Interviewer: The target is a CBS domain-containing protein from Amycolatopsis: MRAREIMTIPTFALTPSATLEEAAEMMTGHGFTTMPVIDGDGRLLGLLSEADILRAPVPAGDPDTGVMLGGGPRTAGSVMREHGLAVPGDLDVREVASLMTDADVRSAPVVDGGHVVGMVTFQDVLRALTGSRRS

The starting minibinder is: ENYIRLVKIVKFGEYEIRIFEMPKKDKGKIVYNVRYIKNNIIIVRWIFSRRKLSVSELVEKAKEFLRENEGVN

Co-folded model of the target and the binder:
């Protein structure tokens, strides 16, 4: 089994100009915890997680915590993590499992030639390894 | 060097559809990547075919997804 055969389809991605609000709406509406950020050619630029959104500085005007000033609109491109594991689409699922556990990540973009073709999660890998019967 | 090749860009409803041909076949099938762009959200899908599809065939398959899933006419 290969990464492209077990990965989540369809895959939803963000442009770097996506606001954190747009990203959060996608995550809550679809149940995503991480989304890839891609350029106009579909190349992987980075990953945005729920944790990244929640850690981002909030705009000014929170009266309960006093005044904290943020910059202008925060975007996926300004908050995303630019490094991390990406897996080739042809990679065998056991190797996907090894790479993800070694990198301590719960999801990873699946790429071909640097272009994002999907997202693979621990759940996808677990399903493939435990749900695969030798029949 | 082989890399993803742009086949066509079309607009349909609120979406811009970009269709790519992948450089390698998958189990003897030609692989097309389709990206649906609306504002800052991109939906990524795949089309597999044992024969090379024409641009018009690919565009119609891509539009059919939007009609069935995103309410575009």
């Amino acid at each position: 089994m290969r990464a492209r055969e077990i990965m989540t389809i369809p895959t939803f991605a963000l442009t770097p100009s996506a606001t954190l609000e747009e990203a959060a709406e996608m995550m809550t509406g679809h149940g995503f915890t991480t989304m890839p950020v891609i350029d106009g050619d579909g190349r992987l630029l980075g990953l945005l997680s729920e944790a990244d959104i929640l850690r981002a500085p909030v705009p000014a005007g929170d009266p309960d915590t006093g005044v904290m000033l943020g910059g202008g609109p925060r975007t996926a491109g300004s908050v995303m993590r630019e490094h991390g594991l990406a897996v080739p689409g042809d990679l065998d699922v056991r190797e996907v499992a090894s790479l993800m556990t070694d990198a301590d990540v719960r999801s990873a973009p699946v790429v071909d030639g640097g272009h994002v073709v999907g997202m693979v999660t621990f759940q996808d890998v677990l399903r493939a390894l435990t749900g695969s019967r030798r029949s | 060097e082989n890399y993803i090749r742009l086949v066509k860009i079309v607009k349909f409803g609120e979406y811009e559809i970009r269709i790519f041909e992948m450089p390698k076949k998958d189990k003897g099938k030609i692989v097309y990547n389709v990206r649906y762009i609306k504002n800052n959200i991109i939906i990524v899908r795949w089309i597999f075919s044992r024969r090379k599809l024409s641009v018009s065939e690919l565009v119609e398959k891509a539009k059919e997804f939007l009609r069935e899933n995103e309410g575009v006419n």

All structures and binding effects here are predictions from modelled interfaces, not measurements.

Should I prioritize N40T with I42F when choosing which binders to make?

Designer: Binder loop residue N40 hydrogen-bonds to target T15 and E22, while I42, in the binder's fourth strand, pairs backbones with target A13 and rests against A13, T15 and I38. Deprioritize this mutant; predicted binding falls sharply. No reliable pose emerges, and neither substitution can be blamed alone.

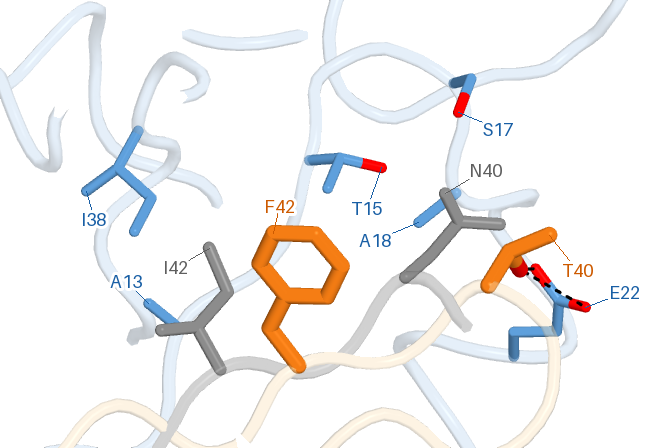
N40T and I42F near target A13, T15, E22 and I38, with old side chains gray, new ones orange and target residues blue. Throughout, dashed lines are the polar contacts of just the one model drawn; the discussion ignores those that don't recur across predictions.

Interviewer: How do you rate W46Q as a modification?

Designer: W46, in the binder's fourth strand, lies against target V117 and hydrogen-bonds to its backbone. The substitution is predicted to be beneficial, so this mutant becomes the parent. Glutamine keeps the packing without that bond, and binder D26 gains a salt bridge to target R4. A smaller polar side chain may fit here more easily.

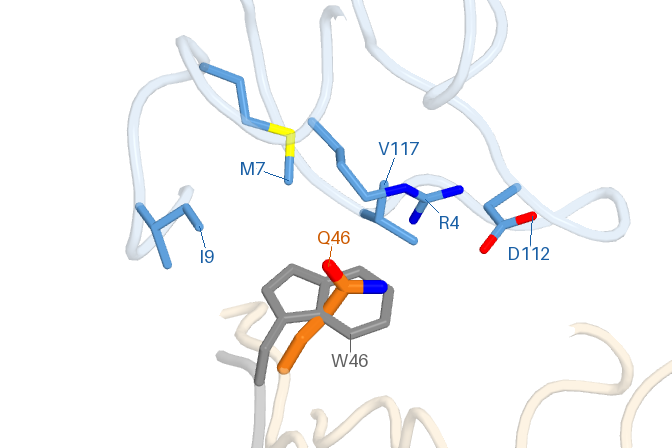
W46Q beside target R4, M7, I9 and V117.

Interviewer: How would binding shift with E1N and N40K?

Designer: The binder's terminal E1 grazes target R43, and its N40 bonds to target T15 and E22. Binding is expected to weaken greatly. N1 has no stable partner, while K40 keeps backbone bonds to target T15 but loses E22. That loss may matter, though the two substitutions aren't separated.

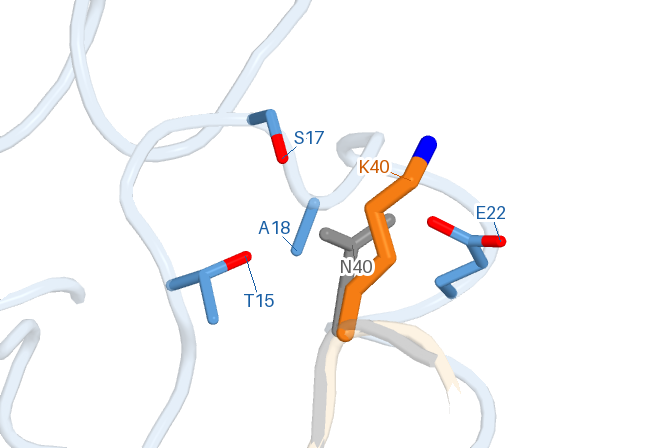
N40K with target T15, S17, A18 and E22.

Interviewer: Does binding rise after E1S?

Designer: Binder E1 has only that glancing contact with target R43. No, predicted binding stays about flat, and the parent stands. Serine finds no lasting contact, suggesting that this terminus contributes little.

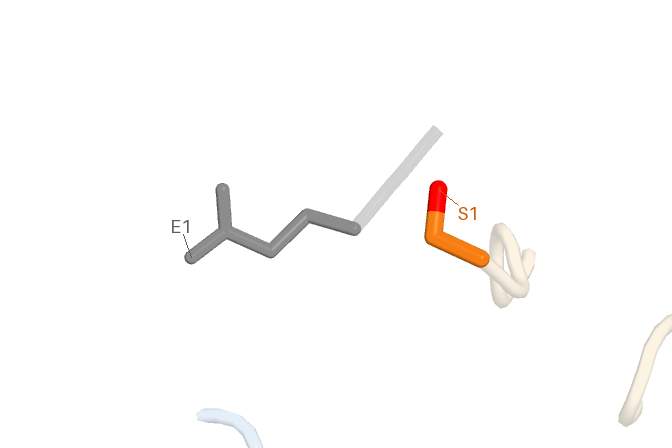
E1S, with the old binder laid onto the new pose and no target residue near enough to draw.

Interviewer: Should I prioritize K24H?

Designer: K24, in a binder loop, forms a salt bridge with target D90. There's no particular reason to; computed binding is essentially unchanged. Histidine hydrogen-bonds to target R4 instead, while binder K27 loses both its bridge to target E5 and its repulsive approach to target R2. These changes may cancel.

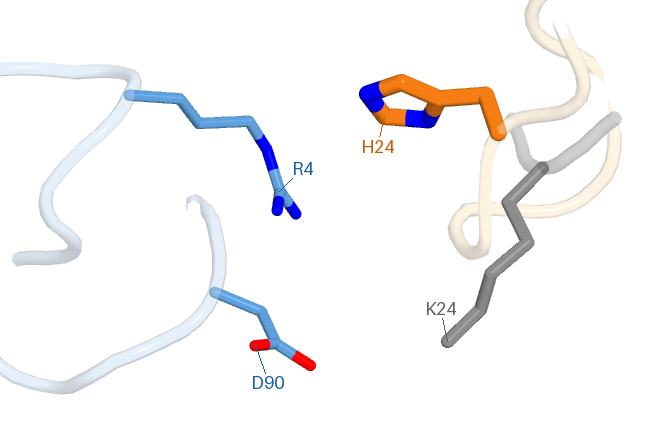
K24H with target R4 and D90.

Interviewer: What's your rating of I42P?

Designer: Binder I42 pairs with the backbone of target A13, its side chain meeting A13, T15 and I38. Very harmful, the prediction says, with no dependable bound arrangement. Proline lacks a backbone amide hydrogen and fits strands poorly, so it plausibly disrupts the pairing.

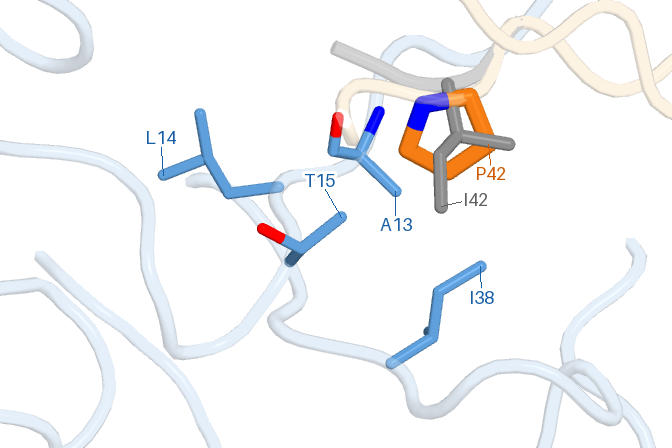
I42P laid onto the parent's pose, by target A13, L14, T15 and I38.

Interviewer: What happens to binding if the binder takes on R35I and I42E?

Designer: R35, in the binder's third strand, brushes target D41 and G42, and binder I42 covers target A13 and I38. Modelled binding weakens drastically, and the binder can't be placed with confidence. Burying a carboxylate against that nonpolar patch could be costly, but R35I may contribute too.

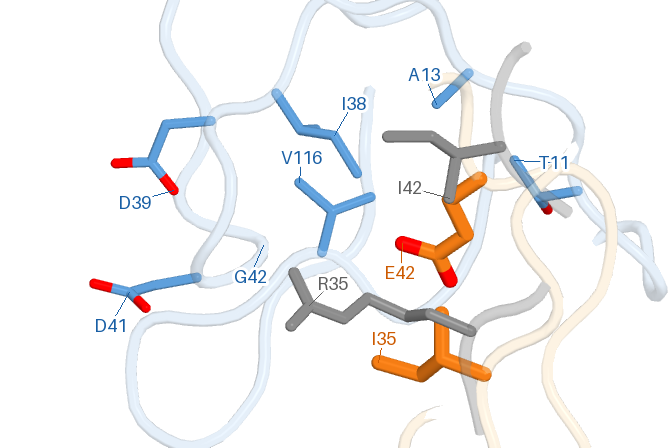
I42E and R35I laid onto the parent's pose, near target A13, I38, D41 and G42.

Interviewer: Can you determine whether binding rises after N40I with I42W?

Designer: These replace the binder asparagine that bonds to target T15 and E22 and the isoleucine against target I38. No, predicted binding falls steeply, leaving no trustworthy pose. Isoleucine can't make side-chain hydrogen bonds, and tryptophan may crowd the paired strands; either could be responsible.

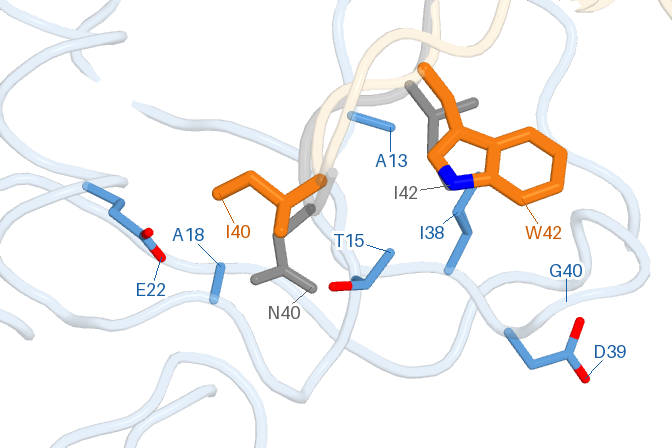
I42W and N40I among target A13, T15, E22 and I38.

Interviewer: Does I4A with D26F deserve priority?

Designer: Both sit in binder loops, I4 touching target H115 and D26 forming salt bridges with target R2 and R4. Yes, predicted binding rises, and both are carried forward. A4 still touches H115, which now also meets binder F20, N33 and R35, and F26 lies against target R2, R4 and E5. Alanine may make room while the ring covers long target side chains, but I can't divide the credit.

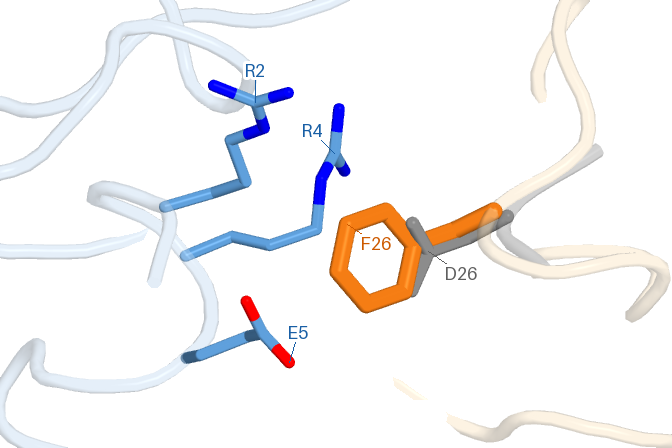
D26F beside target R2, R4 and E5.

Interviewer: Rate E1S together with R45D.

Designer: Binder E1 has no stable contact in this parent, and R45, in the fourth strand, only skims target I9. Beneficial, by prediction, making this the new parent. S1 remains free, D45 meets target P10, and binder V44 and Q46 gain packing against target T11 and I9, respectively. Since E1S alone is neutral in an earlier parent, R45D is the likelier cause, perhaps through removing a long, positive side chain.

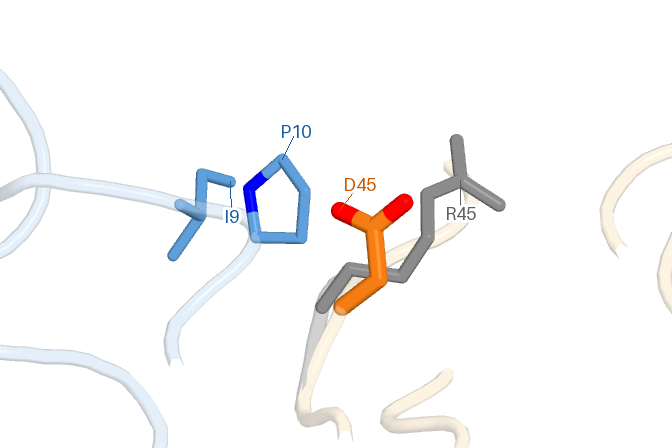
R45D next to target I9 and P10.

Interviewer: Which way would binding move with I41L and D45K?

Designer: On the binder's fourth strand, I41 contacts target M26 and D45 contacts target P10. It is expected to weaken. Leucine keeps M26 and adds target F12, but lysine hardly reaches target I9, and the packing of binder V44 on target T11, Q46 on I9 and A4 on H115 disappears. A positive charge at 45 may be unwelcome, though leucine's effect isn't isolated.

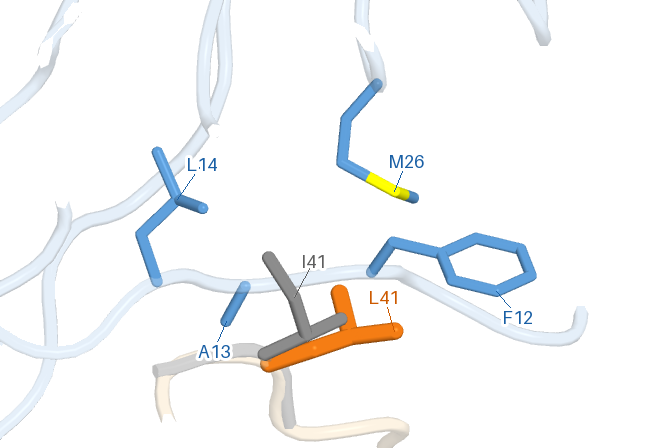
I41L with target F12, A13, L14 and M26.

Interviewer: Is there a rise in binding after R35L?

Designer: Binder R35 now hydrogen-bonds to target H115 and the G40 backbone, and lies along D41 and G42. Yes, computed binding rises, and the parent takes on L35. Leucine keeps the packing without either bond. Binder F20 moves from target H115 to D41, and binder N33 bonds to the backbone of target V116. A compact nonpolar side chain may settle against this loop at less cost than a flexible, charged one.

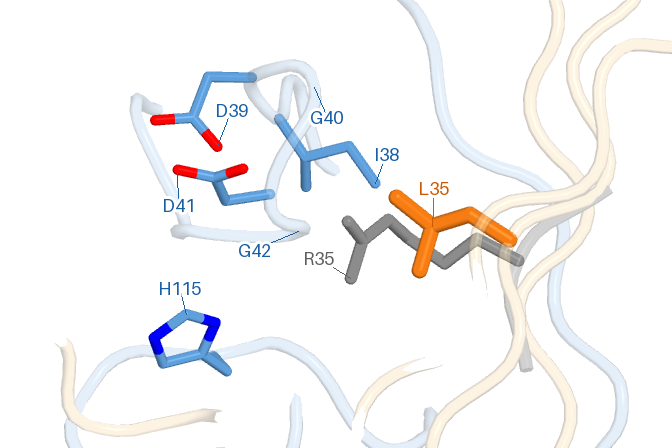
R35L near target G40, D41, G42 and H115.

Interviewer: Should R18L with N39L be high on my list?

Designer: R18, in the binder's second strand, hydrogen-bonds to the backbone of target G40, while binder loop residue N39 scarcely contacts target T15. No, deprioritize it; predicted binding falls. The leucines only graze those same partners. Losing the G40 bond is a plausible cause, though N39L could share the blame.

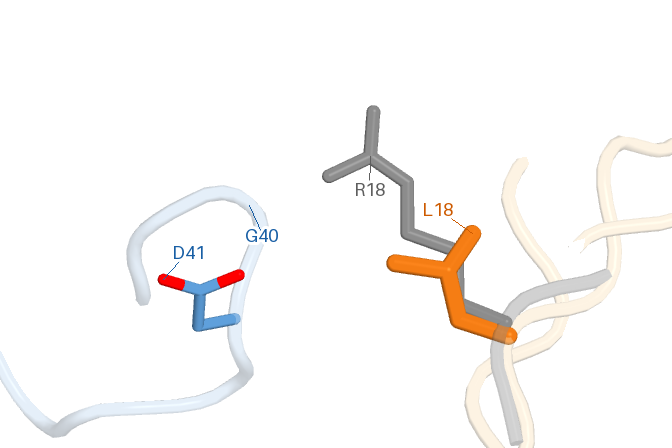
R18L beside target G40 and D41.

Interviewer: How would you rate I43Q with V44F?

Designer: In the binder's fourth strand, I43 rests on target F12, and V44 packs and pairs backbones with target T11. The prediction is severely harmful, with no convincing pose. Glutamine may suit the aromatic neighbor poorly, and phenylalanine may be a poor replacement for a compact, strand-favoring valine.

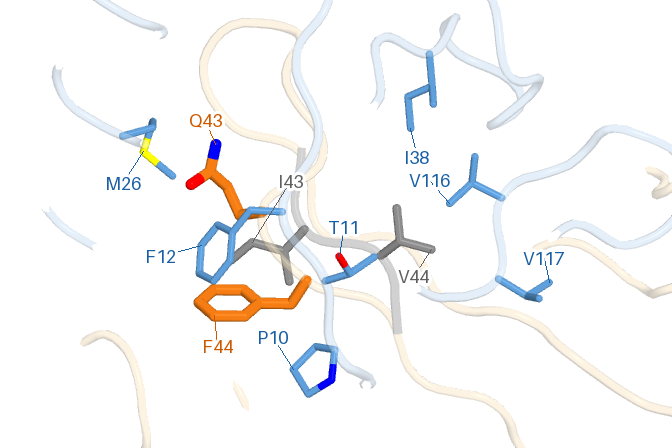
V44F and I43Q laid onto the parent's pose, near target P10, T11, F12 and V117.

Interviewer: And how would binding shift with I43Q and V44A?

Designer: The same contacts with target F12 and T11 are involved. It is again predicted to weaken greatly, without a reliable pose. Excess bulk at 44 can't explain both mutants. Either the shared I43Q is damaging, or position 44 needs something close to valine, or both.

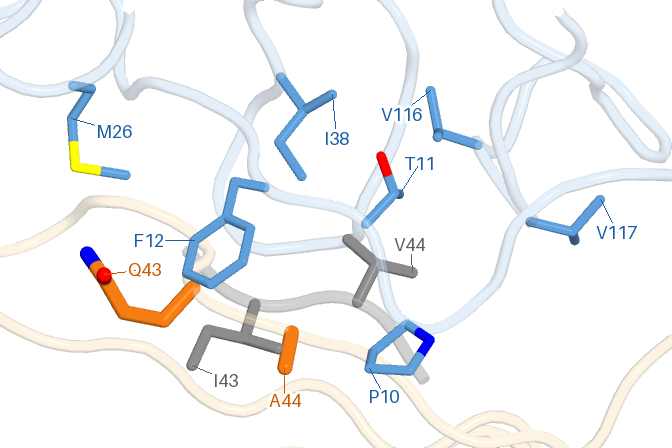
V44A and I43Q laid onto the parent's pose, near target P10, T11, F12 and V117.

Interviewer: Does binding rise with N40T alone?

Designer: Binder N40 bonds to target T15 and E22 and nestles against T15, S17 and A18. No, modelled binding stays roughly level, so N40 remains. Threonine preserves the T15 backbone pairing and the E22 bond, which may be enough. This points to I42F as the likely problem in the earlier pair.

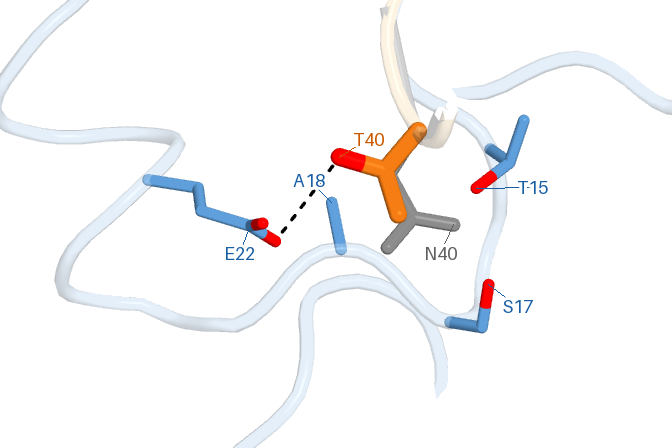
N40T with target T15, S17, A18 and E22.

Interviewer: Would you prioritize D45Y with Q46E?

Designer: Binder D45 touches target P10, and binder Q46 touches target I9 and V117. I see no particular reason to; predicted binding is about the same. Tyrosine makes little contact with P10, while glutamate keeps V117 and forms a salt bridge with target R4. Binder N33 loses its bond to target V116, so gains and losses may balance.

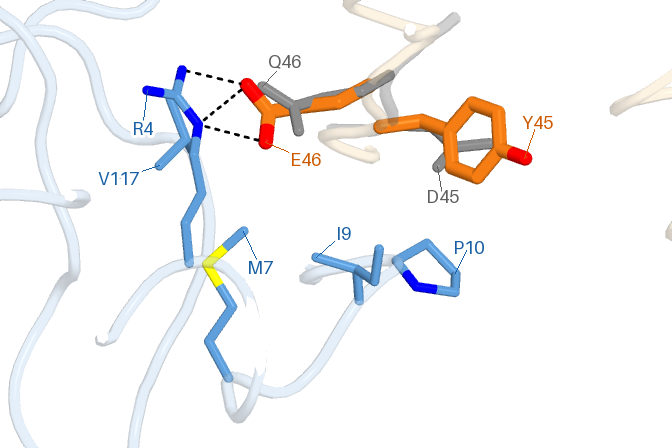
Q46E and D45Y among target R4, I9, P10 and V117.

Interviewer: How does Q46W rate?

Designer: Binder Q46 sits against target I9 and V117. Harmful, according to the prediction, so glutamine stays. Tryptophan keeps both contacts and bonds to the V117 backbone, but binder N33 loses its bond to target V116. The neutral Q46E pair loses that too, so contacts don't fully explain this; the ring's bulk may be the drawback.

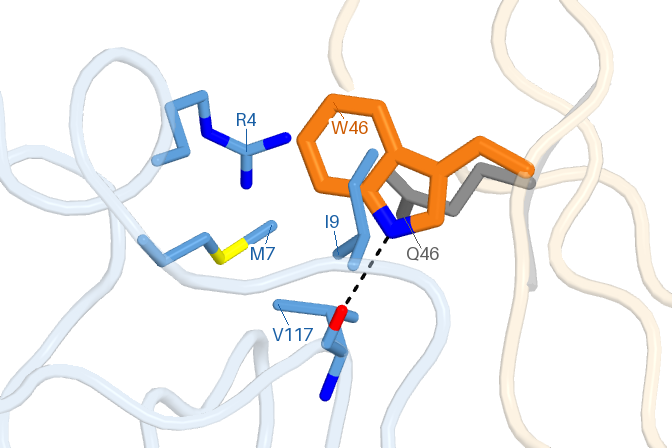
Q46W beside target R4, M7, I9 and V117.

Interviewer: How would binding respond to R18K?

Designer: Binder R18 leans on target G40 and hydrogen-bonds to its backbone. Binding is not expected to shift appreciably, and the parent is kept. Lysine retains that bond and adds a salt bridge to target D41, suggesting that either long, positive donor serves.

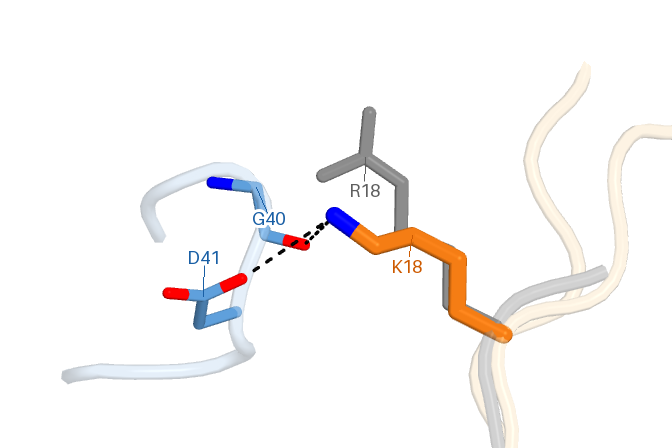
R18K with target G40 and D41.

Interviewer: Which design comes out best overall?

Designer: The parent carrying E1S, I4A, D26F, R35L, R45D and W46Q has a confidently modelled interface and is predicted to bind far better than the start: SNYARLVKIVKFGEYEIRIFEMPKKFKGKIVYNVLYIKNNIIIVDQIFSRRKLSVSELVEKAKEFLRENEGVN

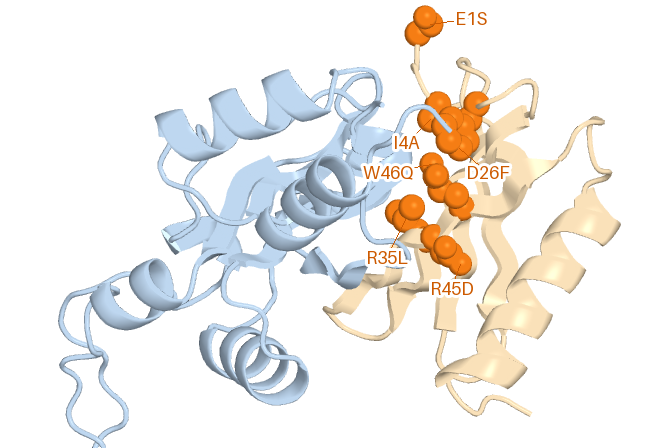
The whole final complex, with the target pale blue, the binder pale orange and side chains that differ from the start as orange spheres.

Interviewer: What does this target want from a binder?

Designer: The predictions favor backbone pairing of binder positions 40, 42 and 44 with target T15, A13 and T11. They prefer a small polar residue at 40 that bonds to target E22, and branched nonpolar residues from 41 to 44, against target M26, I38, F12 and T11.

Around that strand, they favor arginine or lysine at binder 18 for target G40, leucine at 35 against target D41 and G42, and glutamine over tryptophan at 46. Aspartate suits 45, and alanine at 4 with phenylalanine at 26 helps as a pair.

They argue against proline at 42, and probably aromatic bulk there. On evidence from double mutants only, they also discourage glutamate at 42, lysine or isoleucine at 40, leucine at 18, positive charge at 45, and glutamine at 43 combined with a resized 44.